Designing a minibinder against an asterid SCP domain-containing protein

How does a small helical protein grip a surface that mixes oily side chains with polar groups and exposed backbone? Covering the oily parts is generally favorable, but any polar group stripped of water needs a new partner. That is the problem this site on an asterid SCP domain-containing protein poses for a 64-residue minibinder.

Target sequence: MELPLTWDSNLENYAKWWASQRREDCRLRHSFPEGDFKLGENIYWGSGNTWTPTEAVNAWADEQKYYDYASNSCVEGQLCGHYTQIVWKSTRRVGCARVICDSGDVFMTCNYDPPGNYIGEKPY

Starting binder: VKESEEERRKRKIEIFKKLFSLFKLLQKKFGDKKEIKEFLKEQLKYSKGDPDRYEFVLEFLKRQ

The structures and binding effects described here, however plausible, are computed rather than measured. At the start, the binder's first helix lies along the target, with its second and third helices touching the edges of the site. Each design changes the parent, meaning the best binder so far, and only an improvement is carried forward.

1. In which direction does I15A+L26V+K41E shift affinity for the target? Prediction: downward; affinity likely drops sharply. In the parent, binder Ile15 rests against target Tyr83 and Tyr124, binder Leu26 sits among target Trp7, Pro53, Val57, Cys96 and Met108, and binder Lys41 has no steady partner. The new design cannot be placed on the target with confidence. Trimming two nonpolar contacts on the first helix may be responsible, but no single change can be blamed.

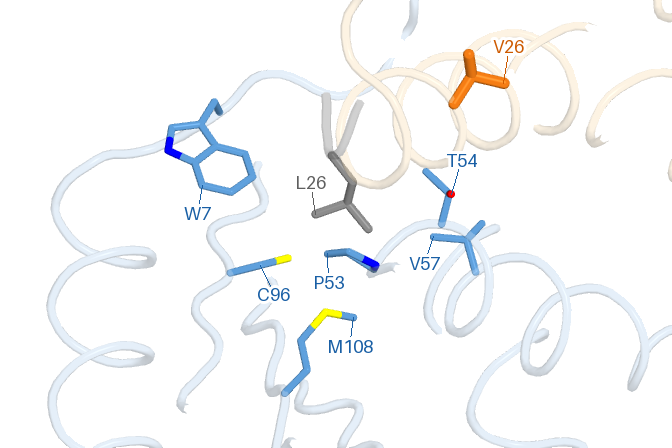
L26V laid onto the parent's pose, with the old side chain gray, the new one orange and target residues, including Trp7, Pro53 and Val57, blue. Each close-up shows one of several predicted models, with close polar atoms joined by dashes; some don't hold up in repeat predictions, and the text doesn't count them.

2. Would F20I+L26V+D52E outcompete the parent? Prediction: yes, plausibly it would. Binder Val26 keeps target Pro53, Val57 and Met108, trading Trp7 and Cys96 for Thr54, while binder Phe30 now reaches target Cys96. Perhaps the shorter valine lets the neighboring ring settle in. Binder Ile20 only grazes target Leu3, where phenylalanine packed, and binder position 52 stays out of contact. All three changes enter the new parent, sharing the credit.

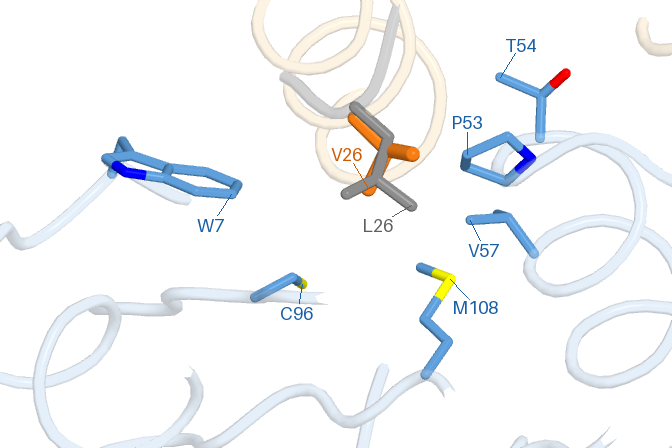
L26V among target Trp7, Pro53, Thr54, Val57, Cys96 and Met108.

3. Does the binder bind better with K24M+Q27L? Prediction: yes, better. Binder Leu27 lies against target Thr54, as glutamine did, and may be a better match for the threonine's methyl group. Binder position 24 gives up a faint touch on target Leu3, while binder Phe30 adds target Met108. The effects cannot be separated, and both changes pass into the new parent.

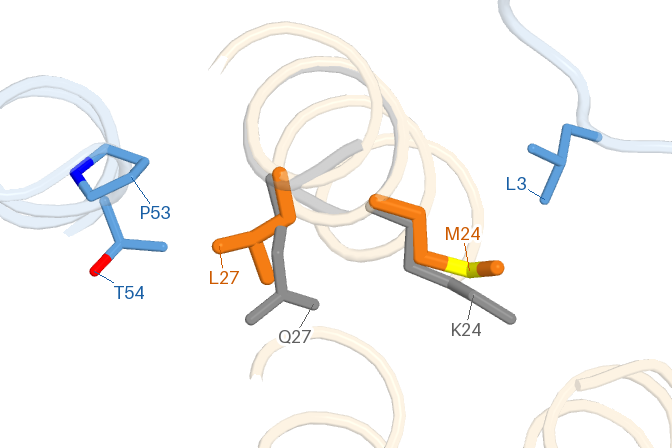
Q27L and K24M with target Leu3, Pro53 and Thr54.

4. Does K18M+F60Y improve binding, or is it a liability? Prediction: it is a serious liability. Binder Lys18 lies against target Pro4 and Val87 and hydrogen-bonds to the backbone of Trp88 and Thr91. Methionine cannot donate those bonds and holds no steady contact. On the binder's third helix, Tyr60 loses target Met1 and bonds to the backbone of Trp7. The whole binder shifts, possibly because the lysine anchor is gone.

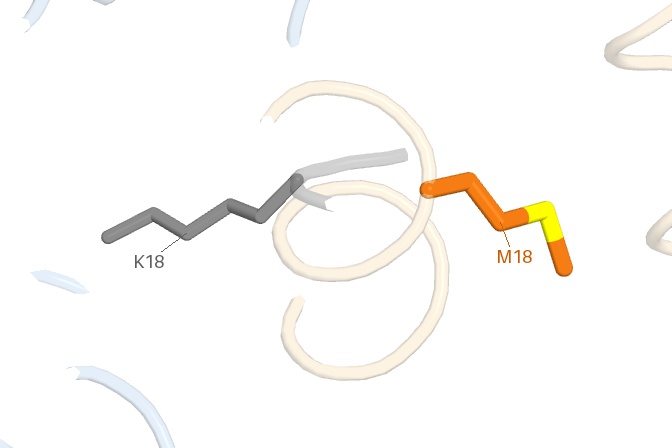
K18M with the parent laid onto the new pose and no target residue near enough to draw.

5. Does binding get worse or better with E3D+K17R+R53K? Prediction: better, most likely. Binder Arg17 keeps the lysine's contact with target Pro4 and adds a hydrogen bond to the backbone of Glu2, a good use of arginine's reach and multiple donors. Binder position 3 still only brushes target Tyr69, and binder position 53 remains unengaged. The new bond is the likeliest explanation, though untested alone. This design becomes the parent.

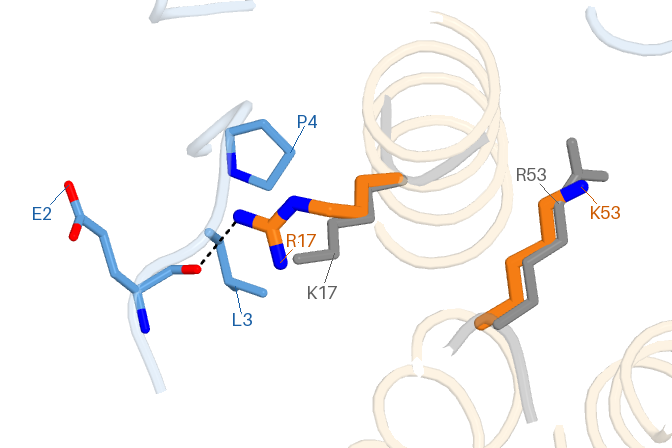
K17R and R53K, with target Glu2, Leu3 and Pro4.

6. Is L19D+L27I+K29A harmful or helpful? Prediction: very harmful, apparently. Binder Leu19 covers target Ala61, Ile86 and Val87, which aspartate scarcely reaches; a carboxylate probably suits this oily patch poorly. Binder Ala29 still meets target Trp7 but forfeits the lysine's salt bridge to target Glu12, a second possible cost. Binder Ile27 keeps target Thr54.

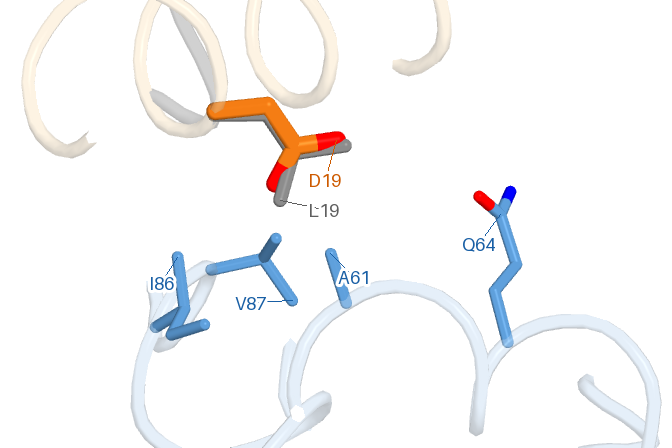
L19D beside target Ala61, Gln64, Ile86 and Val87.

7. Which way does K18L+L19Y+S21N move affinity? Prediction: downward, likely by a wide margin. Binder Leu18 nestles against target Pro4, Leu5 and Val87 but lacks the lysine's bond to the target's Trp88 backbone. Binder Tyr19 leaves target Ile86 and Val87 and hydrogen-bonds to Asn58, while binder Asn21 adds a bond to the backbone of target Leu5. The new bonds seem not to repay the lost anchor and packing.

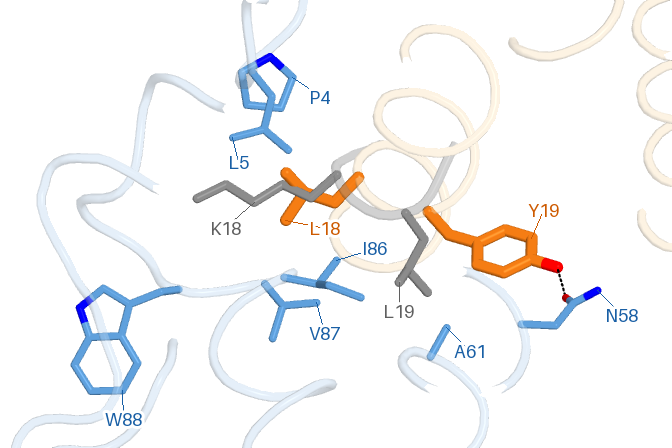
K18L and L19Y with target Pro4, Leu5, Asn58, Ile86, Val87 and Trp88.

8. Would I15F+L22Y+K29M outcompete the parent? Prediction: no, plausibly it would lose badly. Binder Leu22 occupies a pocket formed by target Val57, Ile86 and Val94. Tyrosine also reaches target Leu5 and Trp60 and hydrogen-bonds to Tyr112, yet extra contacts may mean crowding. Meanwhile binder Phe15 exchanges target Tyr83 for Val87, and binder Met29 drops the salt bridge to target Glu12. Any of the three could contribute.

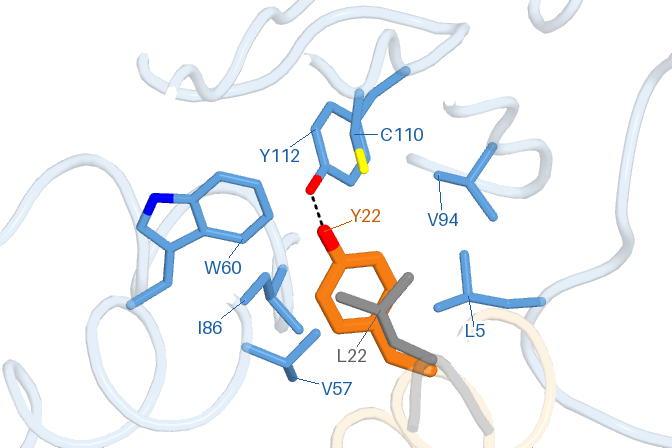
L22Y among target Leu5, Val57, Trp60, Ile86, Val94 and Tyr112.

9. Does the binder bind better with R17E+L22A+L27F? Prediction: no, much worse. Binder Ala22 only skims target Leu5 and Ile86, probably leaving the leucine's pocket underfilled. Binder Glu17 cannot donate the arginine's bond to the backbone of target Glu2, and it loosens from Pro4. Binder Phe27 stays on target Thr54, but binder Phe23 loses that contact.

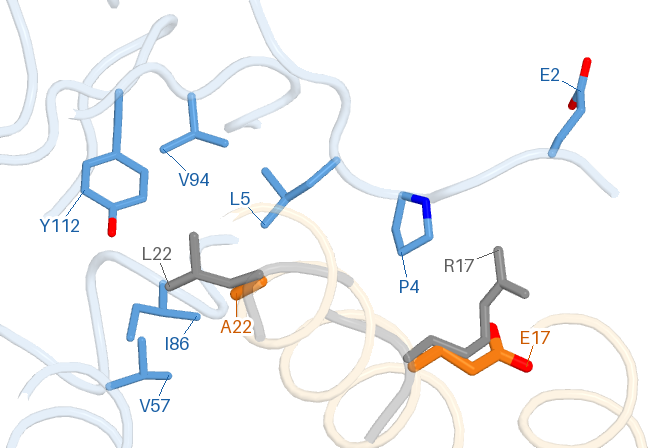
L22A and R17E with target Glu2, Pro4, Val57, Ile86 and Val94.

10. Does S21N+F30W+E35S improve binding, or is it a liability? Prediction: neither; it is about neutral, so the parent stays. Binder Trp30 covers the same target residues as phenylalanine (Pro53, Cys96, Ala97, Arg98 and Met108) and adds Trp51. Binder Asn21 bonds to the backbone of target Leu5, while Ser35, on the binder's second helix, lets go of target Pro53. The changes may each matter little, or they may cancel.

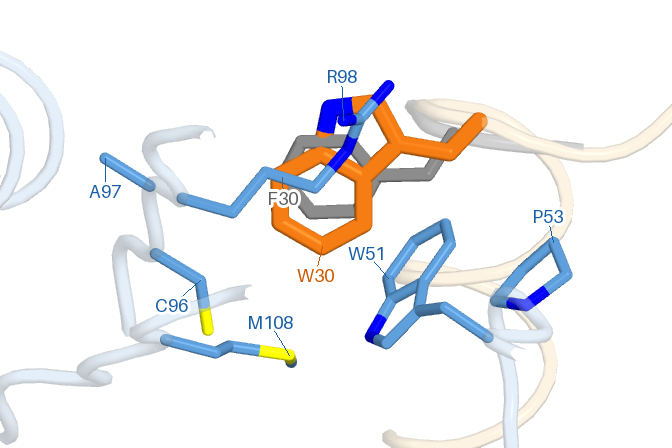
F30W with target Trp51, Pro53, Cys96, Ala97, Arg98 and Met108.

11. Does binding get worse or better with D3E+F30W+F56V? Prediction: worse, most likely. Binder Trp30 sits as in design 10, and binder position 3 remains marginal. Suspicion therefore falls on the binder's third helix, where Phe56 covers target Met1 and Leu3 but the smaller valine holds neither. Binder Arg17 also loses its backbone bond.

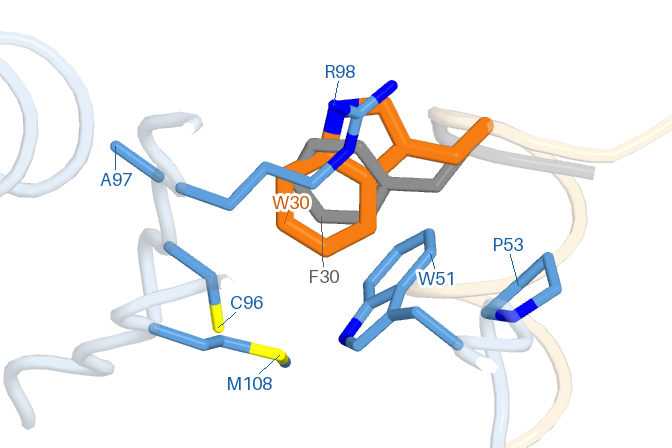
F30W near target Trp51, Pro53, Arg98 and Met108.

12. Is D3E+I13K+I15A harmful or helpful? Prediction: apparently harmful, and severely so. Binder Ala15 keeps target Tyr124 and gains Val87, but loses the isoleucine's contact with target Tyr83. A lone methyl may be too little for that aromatic surface. Binder position 3 hardly touches the target and position 13 has no steady contact, although replacing its isoleucine with a charge could unsettle the binder's own fold.

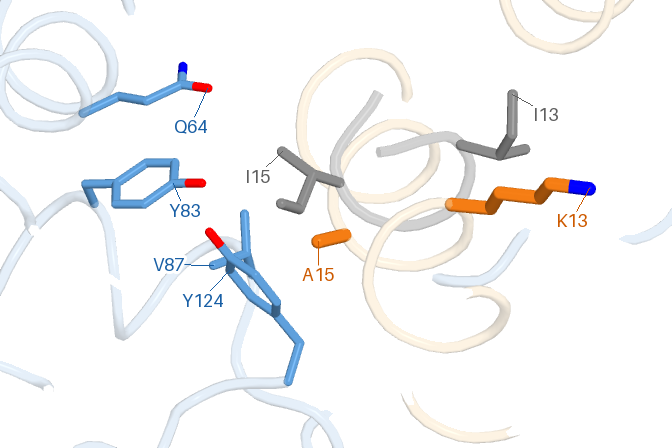
I15A and I13K with target Gln64, Tyr83, Val87 and Tyr124.

13. In which direction does R11Q+F30Q shift affinity? Prediction: downward; affinity likely falls steeply. Binder Gln30 retains only target Pro53 from the broad patch under the phenylalanine. Binder Gln11 keeps both of the arginine's partners, target Tyr69 and Tyr124, now meeting the former through a hydrogen bond. Losing the ring's nonpolar surface looks like the larger cost.

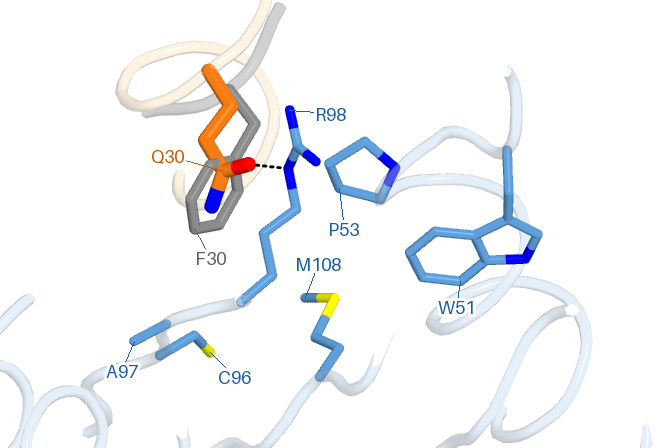
F30Q beside target Pro53, Cys96, Ala97, Arg98 and Met108.

14. Would L19F+F23Y+F30M outcompete the parent? Prediction: no, plausibly it would lose. Each new side chain keeps the old partners: binder Phe19 adds target Tyr83, binder Tyr23 bonds to target Asn58, and binder Met30 adds target Trp7. Those contacts do not explain the decline. Losses elsewhere might, since binder Ile15, Val26 and Lys29 part from target Tyr83, Met108 and Glu12, respectively.

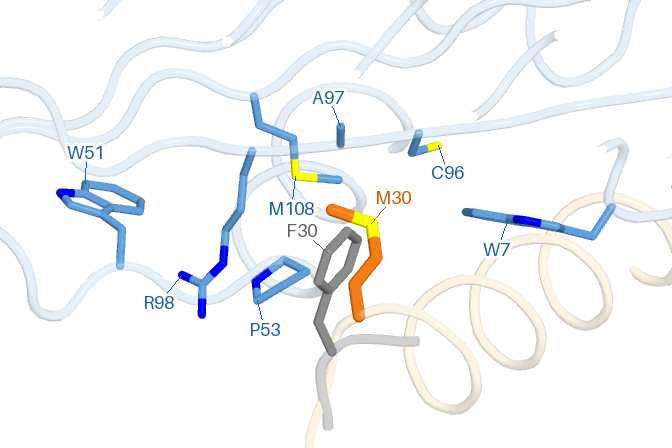
F30M with target Trp7, Pro53, Cys96, Arg98 and Met108.

15. Does the binder bind better with F23Y+F60L? Prediction: no, about the same. Binder Tyr23 keeps the phenylalanine's seat on target Thr54, Val57 and Asn58 and hydrogen-bonds to the last, perhaps merely replacing a bond to water. Binder Leu60 holds target Met1 but releases Leu3. The pair seems tolerated, but is not carried forward.

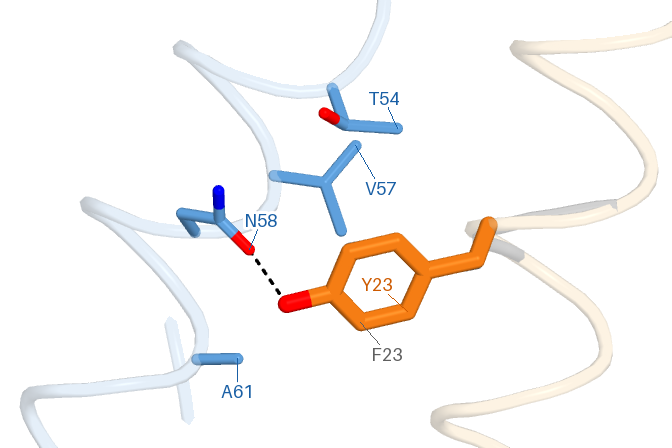
F23Y beside target Thr54, Val57, Asn58 and Ala61.

16. Does F23V+F30Q improve binding, or is it a liability? Prediction: it is a major liability. Binder Val23 reaches only target Val57, giving up Thr54 and Asn58. Binder Gln30 hydrogen-bonds to target Arg98 but leaves Cys96, Ala97 and Met108. Together with design 13, this suggests that a polar amide is a poor substitute for the ring, although F30Q is not tested alone.

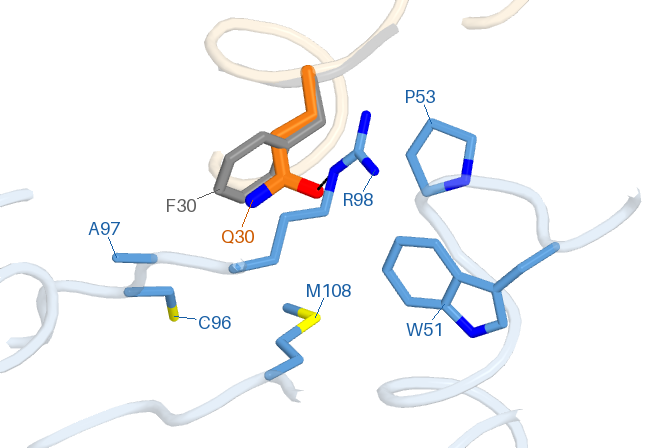
F30Q with target Trp51, Pro53, Cys96, Arg98 and Met108.

17. Does binding get worse or better with L19I+F30L+F60P? Prediction: worse, most likely. Binder Ile19 loses target Ile86, binder Leu30 loses target Arg98, and binder Pro60 loses target Leu3. The salt bridge to target Glu12 also disappears. All three side chains remain nonpolar, so shape may be the issue, and proline could additionally disturb the binder's third helix.

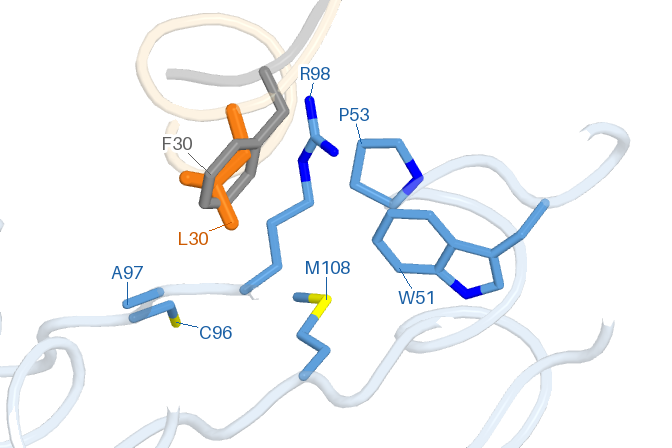
F30L among target Pro53, Cys96, Ala97, Arg98 and Met108.

18. Is D3Y+R17L+G31L harmful or helpful? Prediction: strongly harmful, apparently. Binder Leu17 keeps target Pro4 but cannot bond to the Glu2 backbone. Binder Tyr3 loses a faint touch on target Tyr69, and binder Leu31 brushes target Thr54 instead of Pro53. The missing bond may matter, as may the loss of glycine's flexibility in the loop after the binder's first helix.

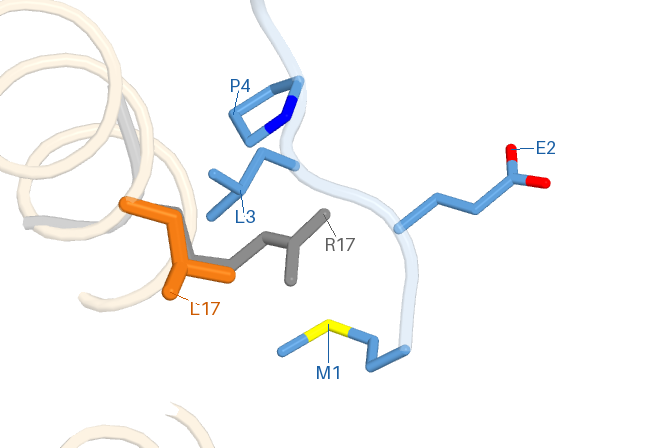
R17L with target Met1, Glu2, Leu3 and Pro4.

The best binder overall is design 5, which carries E3D+K17R+F20I+K24M+L26V+Q27L+D52E+R53K. It is predicted to bind far better than the start, and its interface is modelled with confidence.

Final binder: VKDSEEERRKRKIEIFRKLISLFMLVLKKFGDKKEIKEFLKEQLKYSKGDPEKYEFVLEFLKRQ

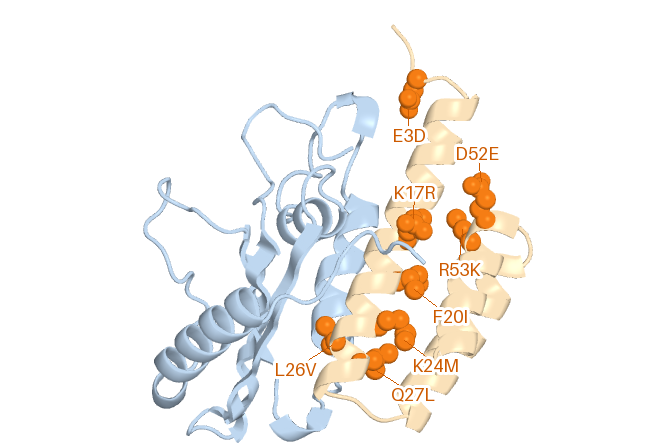
The final complex, with the target pale blue, the binder pale orange and side chains that differ from the start as orange spheres.

What does this target want from a binder? The predictions favor a helix with a closely fitted nonpolar face. Binder Ile15 meets target Tyr83 and Tyr124, binder Leu19 and Leu22 flank target Ile86, and binder Phe23, Val26 and Leu27 cover the stretch from target Pro53 to Asn58. Binder position 30 does best with an aromatic ring over target Cys96, Arg98 and Met108: phenylalanine, or possibly tryptophan.

Around that face, the predictions favor long basic side chains: binder Arg17 and Lys18 donate bonds to the backbone of target Glu2 and Trp88, and binder Lys29 pairs with target Glu12. On the binder's third helix, a ring at position 56 covers target Met1 and Leu3, while position 60 appears to accept leucine.

Because the changes come in groups, the cautions are inferences too. The predictions disfavor shrinking binder positions 15, 22, 23 or 56, putting aspartate at 19 or glutamine at 30, fitting tyrosine into 19 or 22, and removing the basic anchors. They favor side chains that match the site in size and polarity over those that simply touch more of it.